The target here is a DUF86 domain-containing protein from Anaeromyxobacter sp., possibly just one domain of the full protein. The binder is a 68-residue minibinder.

Target sequence: MVSPMSARDDRVRLKHMLDASRVVEAFAAGRTREDLDRDLQLTFALARAVEIVAEAAKDVSEERRMHHPGVPWRAIAATHHRLVHDPLALDLDRLWHIVSVDVPVLIPHLRDALGETP

The site is a mostly helical surface with a greasy centre: Leu40, Phe44, Pro87, Leu88, Leu90 and Leu92. Charged residues surround it, with Asp37, Glu51, Asp86, Asp91 and Asp93 on the acidic side and Arg48 among the basic ones.

Starting binder: GSGKILNREEAKEKLKKVARDYYEGKLSKDEAMLELLKVILRTKMNNEERQKLVEEAKKEVKEELAKQ

Modelled complex:
């Protein structure tokens, strides 16, 4: 039996990444870095959504990652590692950078990888 | 929100409790992150000051636990 964890699972993980990335984008719409200092609900929701993006990325096969070099796989893996190993090291400036810069950059690459062009 | 602002020492004591509870397995990862946020957002500190305070709290708790 060929492993069922190959290409089909990668597409599912990429779609989960894109879905979570769009949630991050929606939560951050119209917001600023300073909102993270005042809005517990927003900050917790963004932190969790970013972790979901990173968790899904962890499960994408190395073979698939090599076909999509425009996706910043190393930066995503670093985010995952940080959140898993030390939740007490949450850095709001870094979180905002991920939300406002990294995720918006990631979205078009994920759409391309899934064949969802504008 | 709550409106009660914590001074530096009040915040550090609460952060130490969060860290202690997390290291002792009484809080999950997500619970610890939530409790951390609940404390630091009640301070007027900037991000750098908050990170330094959290690191102080973590260090003090680790030293306390190492003596046990």
């Amino acid at each position: 039996m060929v492993s069922p964890m190959s290409a089909r699972d990668d597409r599912v993980r990429l779609k989960h990444m894109l879905d979570a990335s769009r949630v991050v984008e929606a939560f951050a719409a119209g917001r600023t870095r300073e909102d993270l200092d005042r809005d517990l609900q927003l900050t917790f929701a963004l932190a969790r959504a970013v972790e979901i993006v990173a968790e899904a990325a962890k499960d994408v096969s190395e073979e698939r990652r090599m076909h999509h070099p425009g996706v910043p796989w190393r930066a995503i893996a670093a985010t995952h590692h940080r959140l898993v190993h030390d939740p007490l090291a949450l850095d709001l400036d870094r979180l905002w950078h991920i939300v406002s810069v990294d995720v918006p950059v990631l979205i078009p690459h994920l759409r391309d990888a899934l064949g969802e062009t504008p | 929100g709550s409106g009660k602002i914590l001074n530096r020492e009040e915040a550090k004591e609460k952060l130490k409790k969060v860290a202690r509870d997390y290291y002792e397995g009484k809080l999950s990862k997500d619970e610890a992150m939530l409790e951390l946020l609940k404390v630091i957002l009640r301070t007027k500190m900037n991000n750098e000051e908050r990170q330094k305070l959290v690191e102080e709290a973590k260090k003090e708790v680790k030293e306390e636990l190492a003596k046990q």

The binder meets this site with three helices. Helix 2 lies over the greasy centre, Tyr22 and Tyr23 of helix 1 rest near Pro87 and Leu88, and helix 3 faces the acidic loop. Structures and binding changes alike are a model's predictions; nobody has measured them. Each trial below is compared with the reference, meaning the best design so far, which at first is the starting binder.

Trial 1 makes three swaps: aspartate in place of Lys29, glutamate in place of Leu41 and tyrosine in place of Lys58. In the reference, Lys29 forms a salt bridge with target Glu51 and touches Val84 and Pro87, Leu41 covers Asp37 and Leu40, and Lys58 pairs with Asp86 while resting on Leu88. With all three applied, contact with the target is predicted to weaken, so the reference stays. The model gives no reliable placement for the new side chains. One likely problem is charge, since Asp29 would bring a negative group towards Glu51.

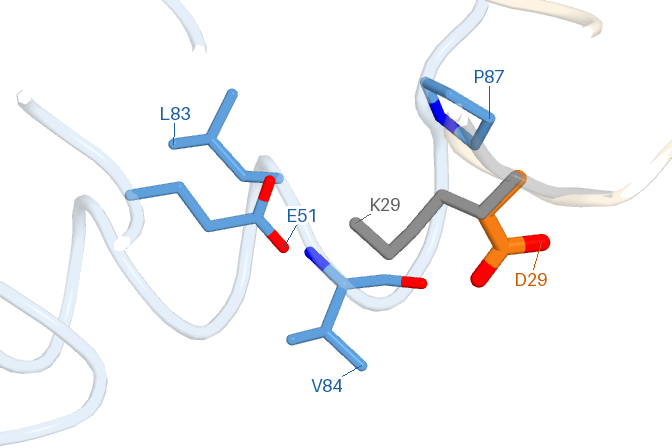
Aspartate (orange) in place of binder Lys29 (gray), laid onto the earlier design's pose, with target Glu51, Leu83, Val84 and Pro87 in blue. Only one of the repeated predictions is pictured each time, with dashes for its possible hydrogen bonds; the text follows the consensus of the predictions, so the two can differ.

Trial 2 puts asparagine in place of Lys29, alanine in place of Asp30 and alanine in place of Arg50. Lys29 has the contacts just described, Asp30 sits uncomfortably close to target Glu51, and Arg50 forms a salt bridge with Asp37. With this trio, the predicted affinity of the binder for the target falls, and the reference is kept. The new contacts can't be read with any trust. A plausible factor is that Ala50 has no charge to offer Asp37.

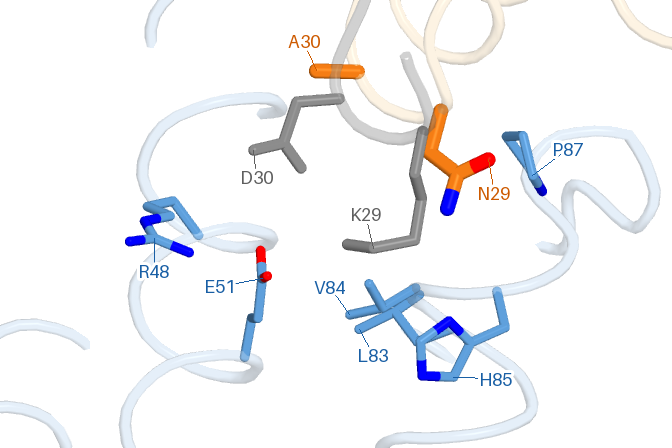
Asparagine in place of Lys29 and alanine in place of Asp30, near target Arg48, Glu51, Val84 and Pro87.

Trial 3 has isoleucine in place of Ala32, histidine in place of Leu34 and asparagine in place of Gln51. Ala32 only grazes target Pro87 and Leu88, Leu34 sits against Leu40 and Phe44, and Gln51 lies on Asp91. Tagged with these three swaps, the binder is now predicted to bind the target less readily; the reference doesn't change. The modelled pose is too uncertain to show what replaces those contacts. His34 is more polar than leucine, which probably suits Leu40 and Phe44 poorly.

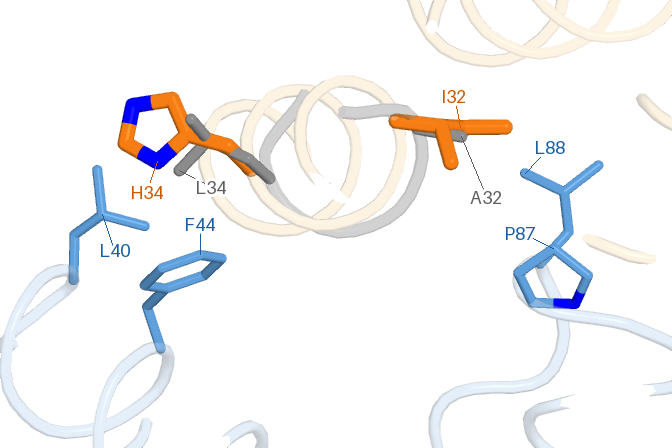
Histidine in place of Leu34 and isoleucine in place of Ala32, near target Leu40, Phe44, Pro87 and Leu88.

Trial 4 is a single swap, glycine in place of Leu37. That leucine is central, touching target Leu40, Thr43, Phe44 and Leu90. For this variant, the model expects binding to fall, and the reference stands. No dependable pose comes with it, but glycine has no side chain to cover those four residues, which is probably reason enough.

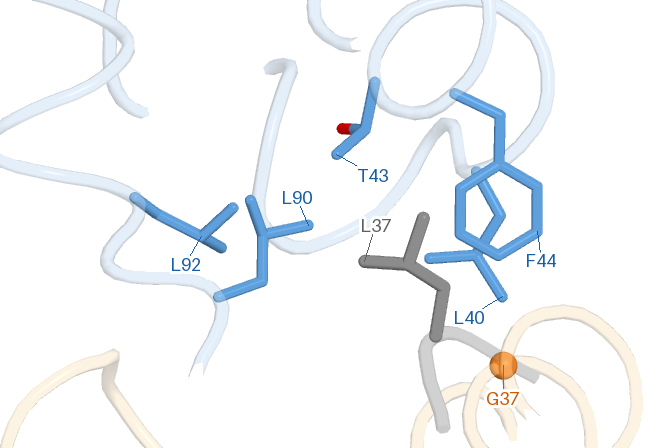
Glycine in place of Leu37, near target Leu40, Thr43, Phe44, Leu90 and Leu92.

Trial 5 combines arginine in place of Leu41, serine in place of Asn47 and alanine in place of Val54. Leu41 covers target Asp37 and Leu40, Val54 rests on Leu88, and Asn47 hydrogen-bonds to Asp91, Asp93 and the backbone of Leu92. When the three are applied, contact with the target should weaken, according to the model, and the reference remains. Where the new side chains go is unclear. Arg41 may be part of the trouble, as it swaps a greasy side chain beside Leu40 for a charged one.

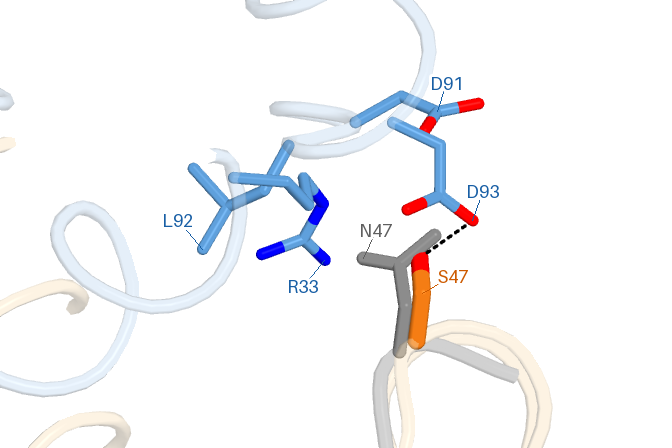
Serine in place of Asn47, near target Arg33, Asp91, Leu92 and Asp93.

Trial 6 returns to position 37 alone, with isoleucine in place of Leu37, the residue touching target Leu40, Thr43, Phe44 and Leu90. With it, the predicted affinity of the binder for the target rises, and the Ile37 design becomes the reference. Ile37 touches the same four residues, so its own contacts don't explain the gain. The one listed difference is nearby: binder Ile40 now reaches Leu92, which may help a little.

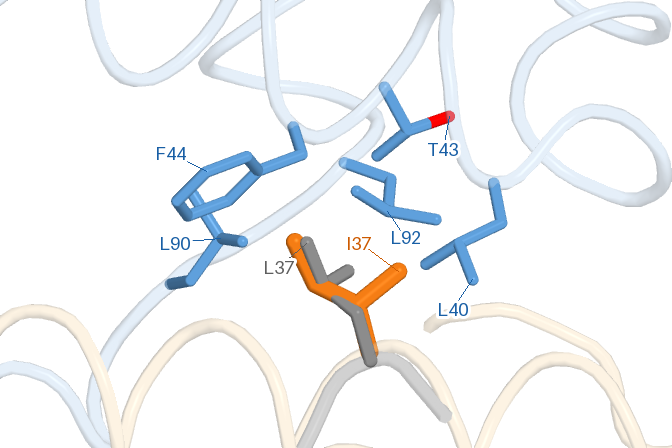
Isoleucine in place of Leu37, near target Leu40, Thr43, Phe44, Leu90 and Leu92.

Trial 7 adds alanine in place of Glu13, histidine in place of Lys29 and leucine in place of Met33. Glu13 has no lasting contact with the target, Lys29 pairs with Glu51 and touches Val84 and Pro87, and Met33 covers Phe44, Ala47 and Leu90. Tagged with all three, the binder is now predicted to bind the target far more readily, and they are carried into the reference. His29 hydrogen-bonds to Glu51 and to the backbone of Val84. Leu33 keeps Phe44 and Leu90 and meets Arg48 instead of Ala47. Binder Leu36 gains Leu90, while Val54 loses Leu88. The extra hydrogen bonding of His29 may contribute, but the three swaps are never separated.

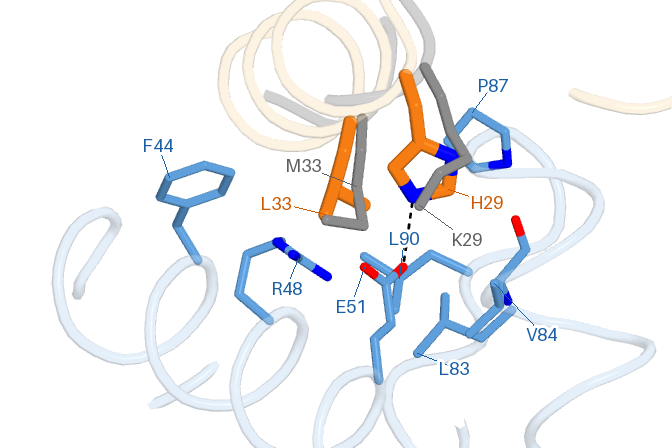
Leucine in place of Met33 and histidine in place of Lys29, near target Phe44, Arg48, Glu51, Val84, Pro87 and Leu90.

Trial 8 tries arginine in place of His29, asparagine in place of Leu34 and alanine in place of Ile37. His29 holds target Glu51 and the Val84 backbone, Leu34 rests on Phe44, and Ile37 covers Leu40, Thr43, Phe44 and Leu90. For this combination, the model expects binding to fall a long way, so the reference is unchanged. The replacements have no trustworthy pose. Ala37 is much smaller than isoleucine and probably leaves part of the greasy centre uncovered.

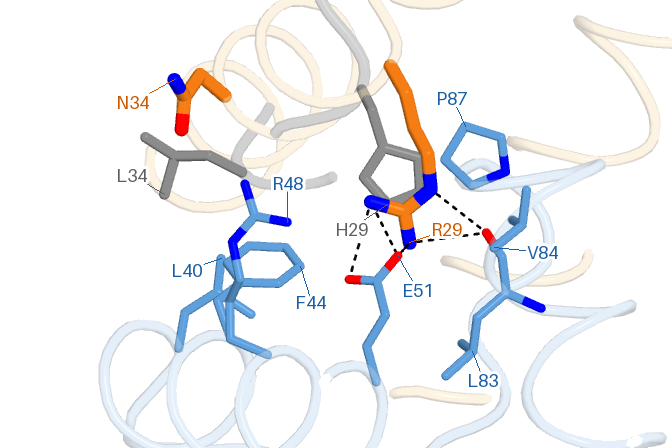
Arginine in place of His29 and asparagine in place of Leu34, near target Leu40, Phe44, Glu51, Val84 and Pro87.

Trial 9 brings threonine in place of Asp30, phenylalanine in place of Leu36 and glutamate in place of Leu41. In the current reference Asp30 forms a salt bridge with target Arg48, though Glu51 is also near; Leu36 touches Leu88 and Leu90, and Leu41 touches Asp37, Arg38 and Leu40. The predicted affinity of this variant, set against the reference, is much lower, and none of it is kept. Its contacts can't be resolved. Thr30 is uncharged and can't pair with Arg48, a likely part of the loss.

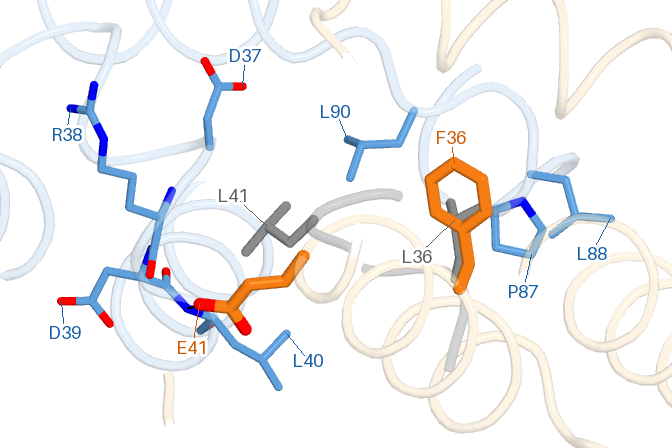
Glutamate in place of Leu41 and phenylalanine in place of Leu36, near target Asp37, Arg38, Leu40, Leu88 and Leu90.

Trial 10 stays with greasy residues: isoleucine in place of Leu34, valine in place of Ile40 and alanine in place of Leu41. Leu34 rests on target Phe44, Ile40 on Leu92, and Leu41 on Asp37, Arg38 and Leu40. When these are applied, contact with the target is predicted to weaken severely, and the reference holds its place. The model doesn't settle on a pose. Val40 and Ala41 are both smaller than what they replace, so lost coverage is a fair guess.

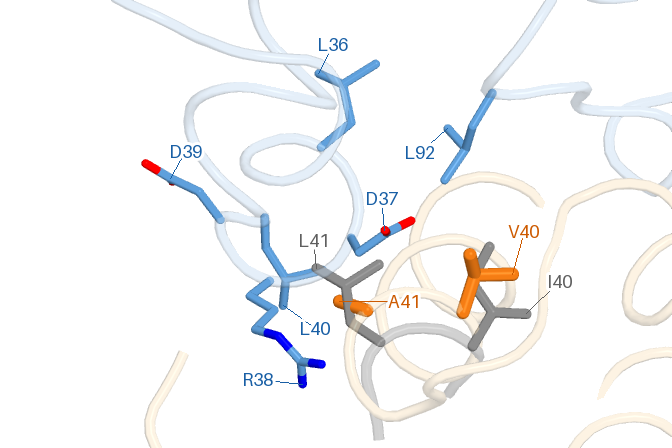
Alanine in place of Leu41 and valine in place of Ile40, near target Asp37, Arg38, Leu40 and Leu92.

Trial 11 has asparagine in place of Tyr22, glutamine in place of Asp30 and proline in place of Leu41. Tyr22 lies against target Pro87 and Leu88, Asp30 pairs with Arg48, and Leu41 covers Asp37, Arg38 and Leu40. With this set, the predicted affinity of the binder for the target falls steeply, and the reference carries on. The new arrangement is left unresolved. Asn22 is small and polar where an aromatic ring met two greasy residues, which probably hurts.

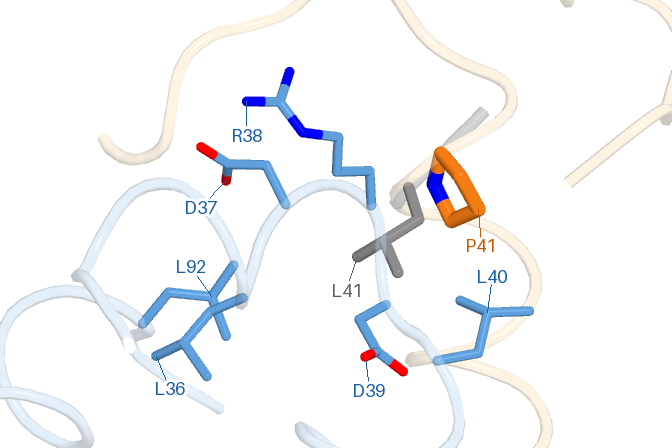
Proline in place of Leu41, near target Asp37, Arg38, Leu40 and Leu92.

Trial 12 puts asparagine in place of Ala19, glutamate in place of Asp30 and glutamate in place of Leu33. Ala19 makes only slight contact with target Leu88, Asp30 pairs with Arg48, and Leu33 touches Phe44, Arg48 and Leu90. Tagged with these, the binder is now predicted to bind the target far less readily, so the reference stays. No new contacts can be assigned. The likeliest culprit is Glu33, a charge set beside Phe44 and Leu90.

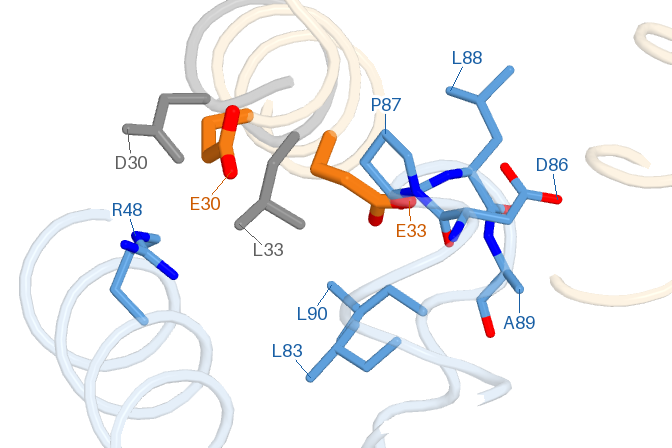
Glutamate in place of Leu33 and of Asp30, laid onto the earlier design's pose, near target Arg48, Asp86, Pro87, Leu88 and Leu90.

Trial 13 swaps in glutamine in place of Ala32, phenylalanine in place of Ile40 and isoleucine in place of Leu41. Ala32 touches target Pro87, Ile40 touches Leu92, and Leu41 has the same three partners as before. For this trio, the model expects binding to fall heavily, and the reference is retained. It can't say where the side chains land. Gln32 and Phe40 are both larger than the residues they replace, and there may not be room.

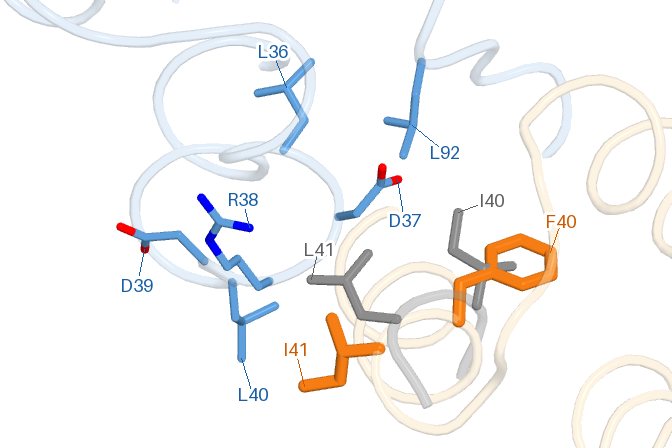
Isoleucine in place of Leu41 and phenylalanine in place of Ile40, laid onto the earlier design's pose, near target Asp37, Arg38, Leu40 and Leu92.

Trial 14 combines tryptophan in place of Asp30, isoleucine in place of Leu33 and valine in place of Ile37. Asp30 pairs with target Arg48, Leu33 touches Phe44, Arg48 and Leu90, and Ile37 covers Leu40, Thr43, Phe44 and Leu90. Against the reference, this variant's predicted affinity is far lower, and it is dropped. This time the pose is readable. Trp30 spreads over Phe44, Ala47, Arg48, Glu51 and Leu83, but Ile33 no longer touches Arg48 or Leu90, Val37 no longer touches Phe44 or Leu90, and His29 loses Glu51. Trp30 also can't replace the salt bridge to Arg48, so more surface doesn't seem to compensate.

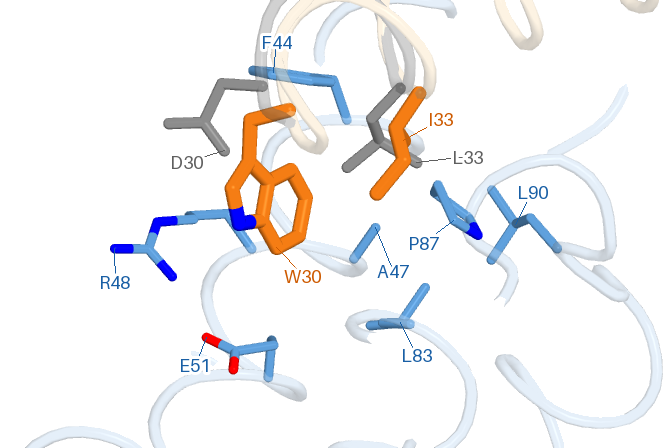
Isoleucine in place of Leu33 and tryptophan in place of Asp30, near target Phe44, Ala47, Arg48, Glu51, Leu83, Pro87 and Leu90.

Trial 15 tests serine in place of Asn47 by itself. Asn47 hydrogen-bonds to target Asp91 and Asp93 and to the backbone of Leu92. When the swap is applied, contact with the target should weaken greatly, the model says, and Asn47 stays in the reference. Ser47 keeps the bonds to both aspartates and loses the one to Leu92. Being smaller, serine may simply reach less, though the predicted drop looks large for one lost bond.

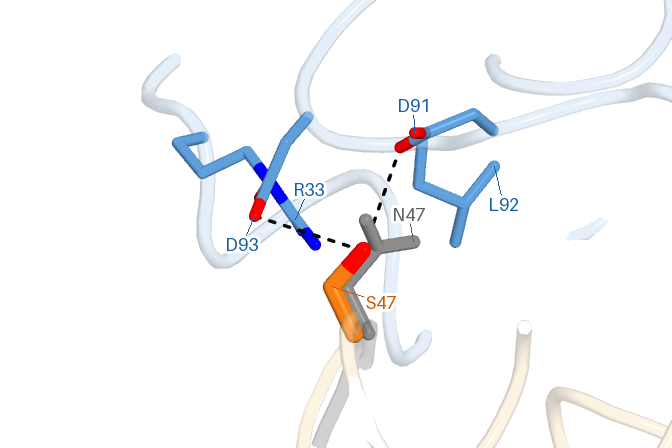
Serine in place of Asn47, near target Arg33, Asp91, Leu92 and Asp93.

Trial 16 puts leucine back in place of Ile37, the residue covering target Leu40, Thr43, Phe44 and Leu90. With it, the predicted affinity of the binder for the target falls far, and the reference keeps Ile37. Leu37 touches the same four residues, so the cause isn't visible at the position itself. Around it, binder Leu36 loses Leu90 and Ile40 loses Leu92, while Val54 gains Leu88. The first two losses may matter.

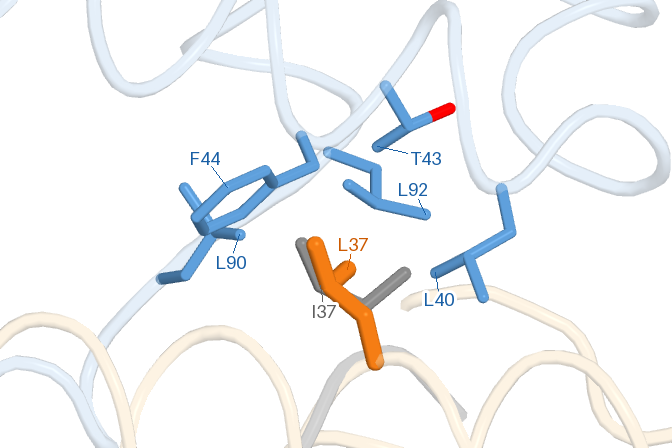
Leucine in place of Ile37, near target Leu40, Thr43, Phe44, Leu90 and Leu92.

Trial 17 moves to the chain ends, with serine in place of Gly1, leucine in place of Ser2 and glutamate in place of Gln68. None of the three original residues has a steady contact with the target. Tagged with these swaps, the binder is now predicted to bind the target about as before, and the reference is left as it was. Leu2 does reach Leu40, but one greasy contact from a loop appears to add little.

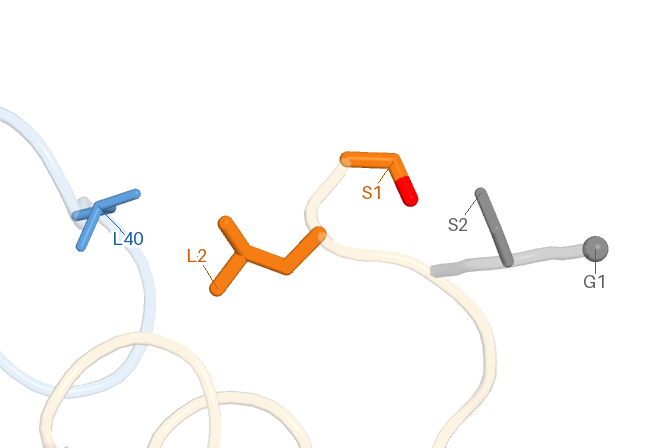
Leucine in place of Ser2 and serine in place of Gly1, with the old binder laid onto the new pose, near target Leu40.

Trial 18 is methionine in place of Tyr22, the helix 1 residue resting on target Pro87 and Leu88. For this swap, the model expects binding to fall by a large margin, and Tyr22 remains in the reference. Met22 still touches both residues, and Val54 even gains Leu88, so the contact list doesn't account for the drop. The loss of the aromatic ring is a reasonable suspect.

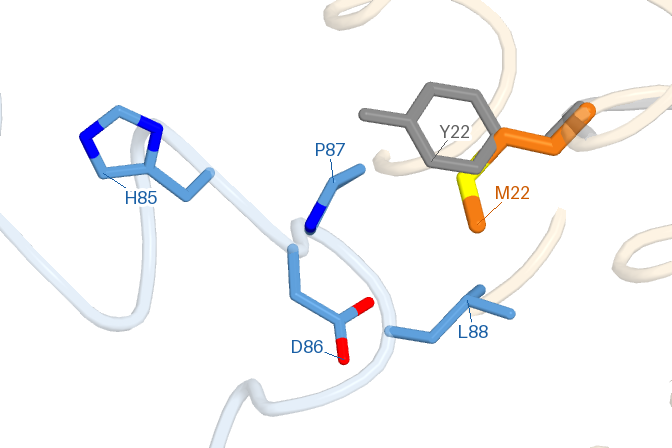
Methionine in place of Tyr22, near target His85, Asp86, Pro87 and Leu88.

Trial 19 makes three swaps: isoleucine in place of Ser2, serine in place of Asn47 and valine in place of Gln51. Ser2 has no steady contact, Asn47 hydrogen-bonds to target Asp91, Asp93 and the Leu92 backbone, and Gln51 lies on Asp91. Set against the reference, this variant's predicted affinity is higher, and all three swaps are carried forward. Ser47 now bonds to Asp91 and to the backbones of Leu92 and Asp93, Val51 still touches Asp91, and Ile2 brushes Leu40. Val54 regains Leu88, though Glu55 ends up near Asp86, a like charge. Ser47 alone was predicted to hurt, so its company evidently matters, but which partner rescues it is not shown.

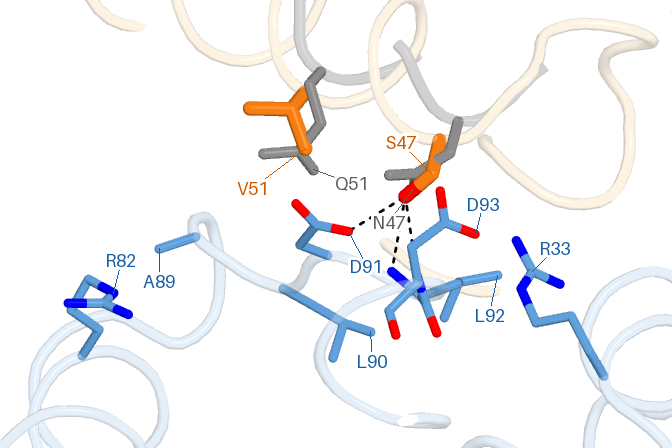
Serine in place of Asn47 and valine in place of Gln51, near target Arg33, Leu90, Asp91, Leu92 and Asp93.

That last variant is the best design overall, and its binding is predicted to be far stronger than the starting binder's. It differs from the start by Ile2, Ala13, His29, Leu33, Ile37, Ser47 and Val51.

Final binder: GIGKILNREEAKAKLKKVARDYYEGKLSHDEALLELIKVILRTKMNSEERVKLVEEAKKEVKEELAKQ

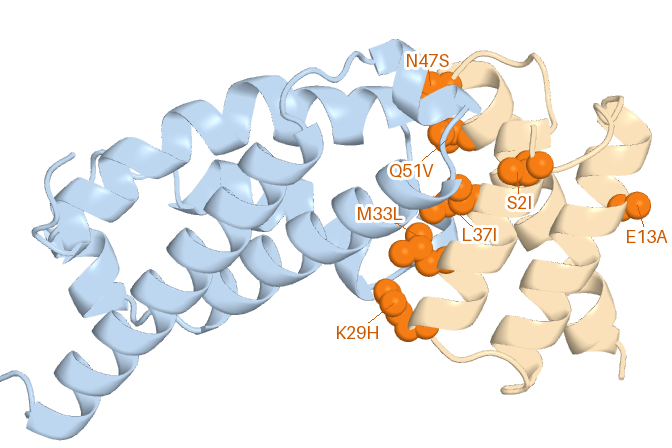
The whole final complex, with the target in pale blue, the binder in pale orange and the side chains that differ from the start as orange spheres.

So what does this target want from a binder? First, the predictions favor a greasy helix 2 over Leu40, Phe44, Leu88, Leu90 and Leu92. Position 37 is the clearest case: isoleucine beats leucine in both directions, glycine alone loses, and alanine and valine appear only in losing groups. Leucine is the best residue seen at 33, 34, 36 and 41, and isoleucine at 40. Polar, charged or resized replacements there all sit in losing combinations, so the pattern is consistent but the individual blame isn't settled.

Second, match the charges at the rim. Asp30 facing Arg48, Arg50 facing Asp37 and Lys58 facing Asp86 all survive to the end, and every group that replaces one of them is predicted to do worse. At 29, facing Glu51, histidine arrives with a large predicted gain, while aspartate, asparagine and arginine appear only in losing groups.

Third, keep an aromatic at 22 against Pro87 and Leu88. Methionine alone is predicted to be much worse even with the same contacts.

Fourth, treat 47 and 51 as a pair to be tested together beside Asp91, Leu92 and Asp93. Serine at 47 is predicted to be harmful alone, yet it belongs to the best design alongside Val51 and Ile2.

The main things to avoid are charge or missing bulk in the greasy centre, and negative charge near Glu51. The chain ends look like a poor place to seek gains. And a similar contact list is no guarantee: at 22 and 37, variants touching the same target residues are predicted to bind very differently.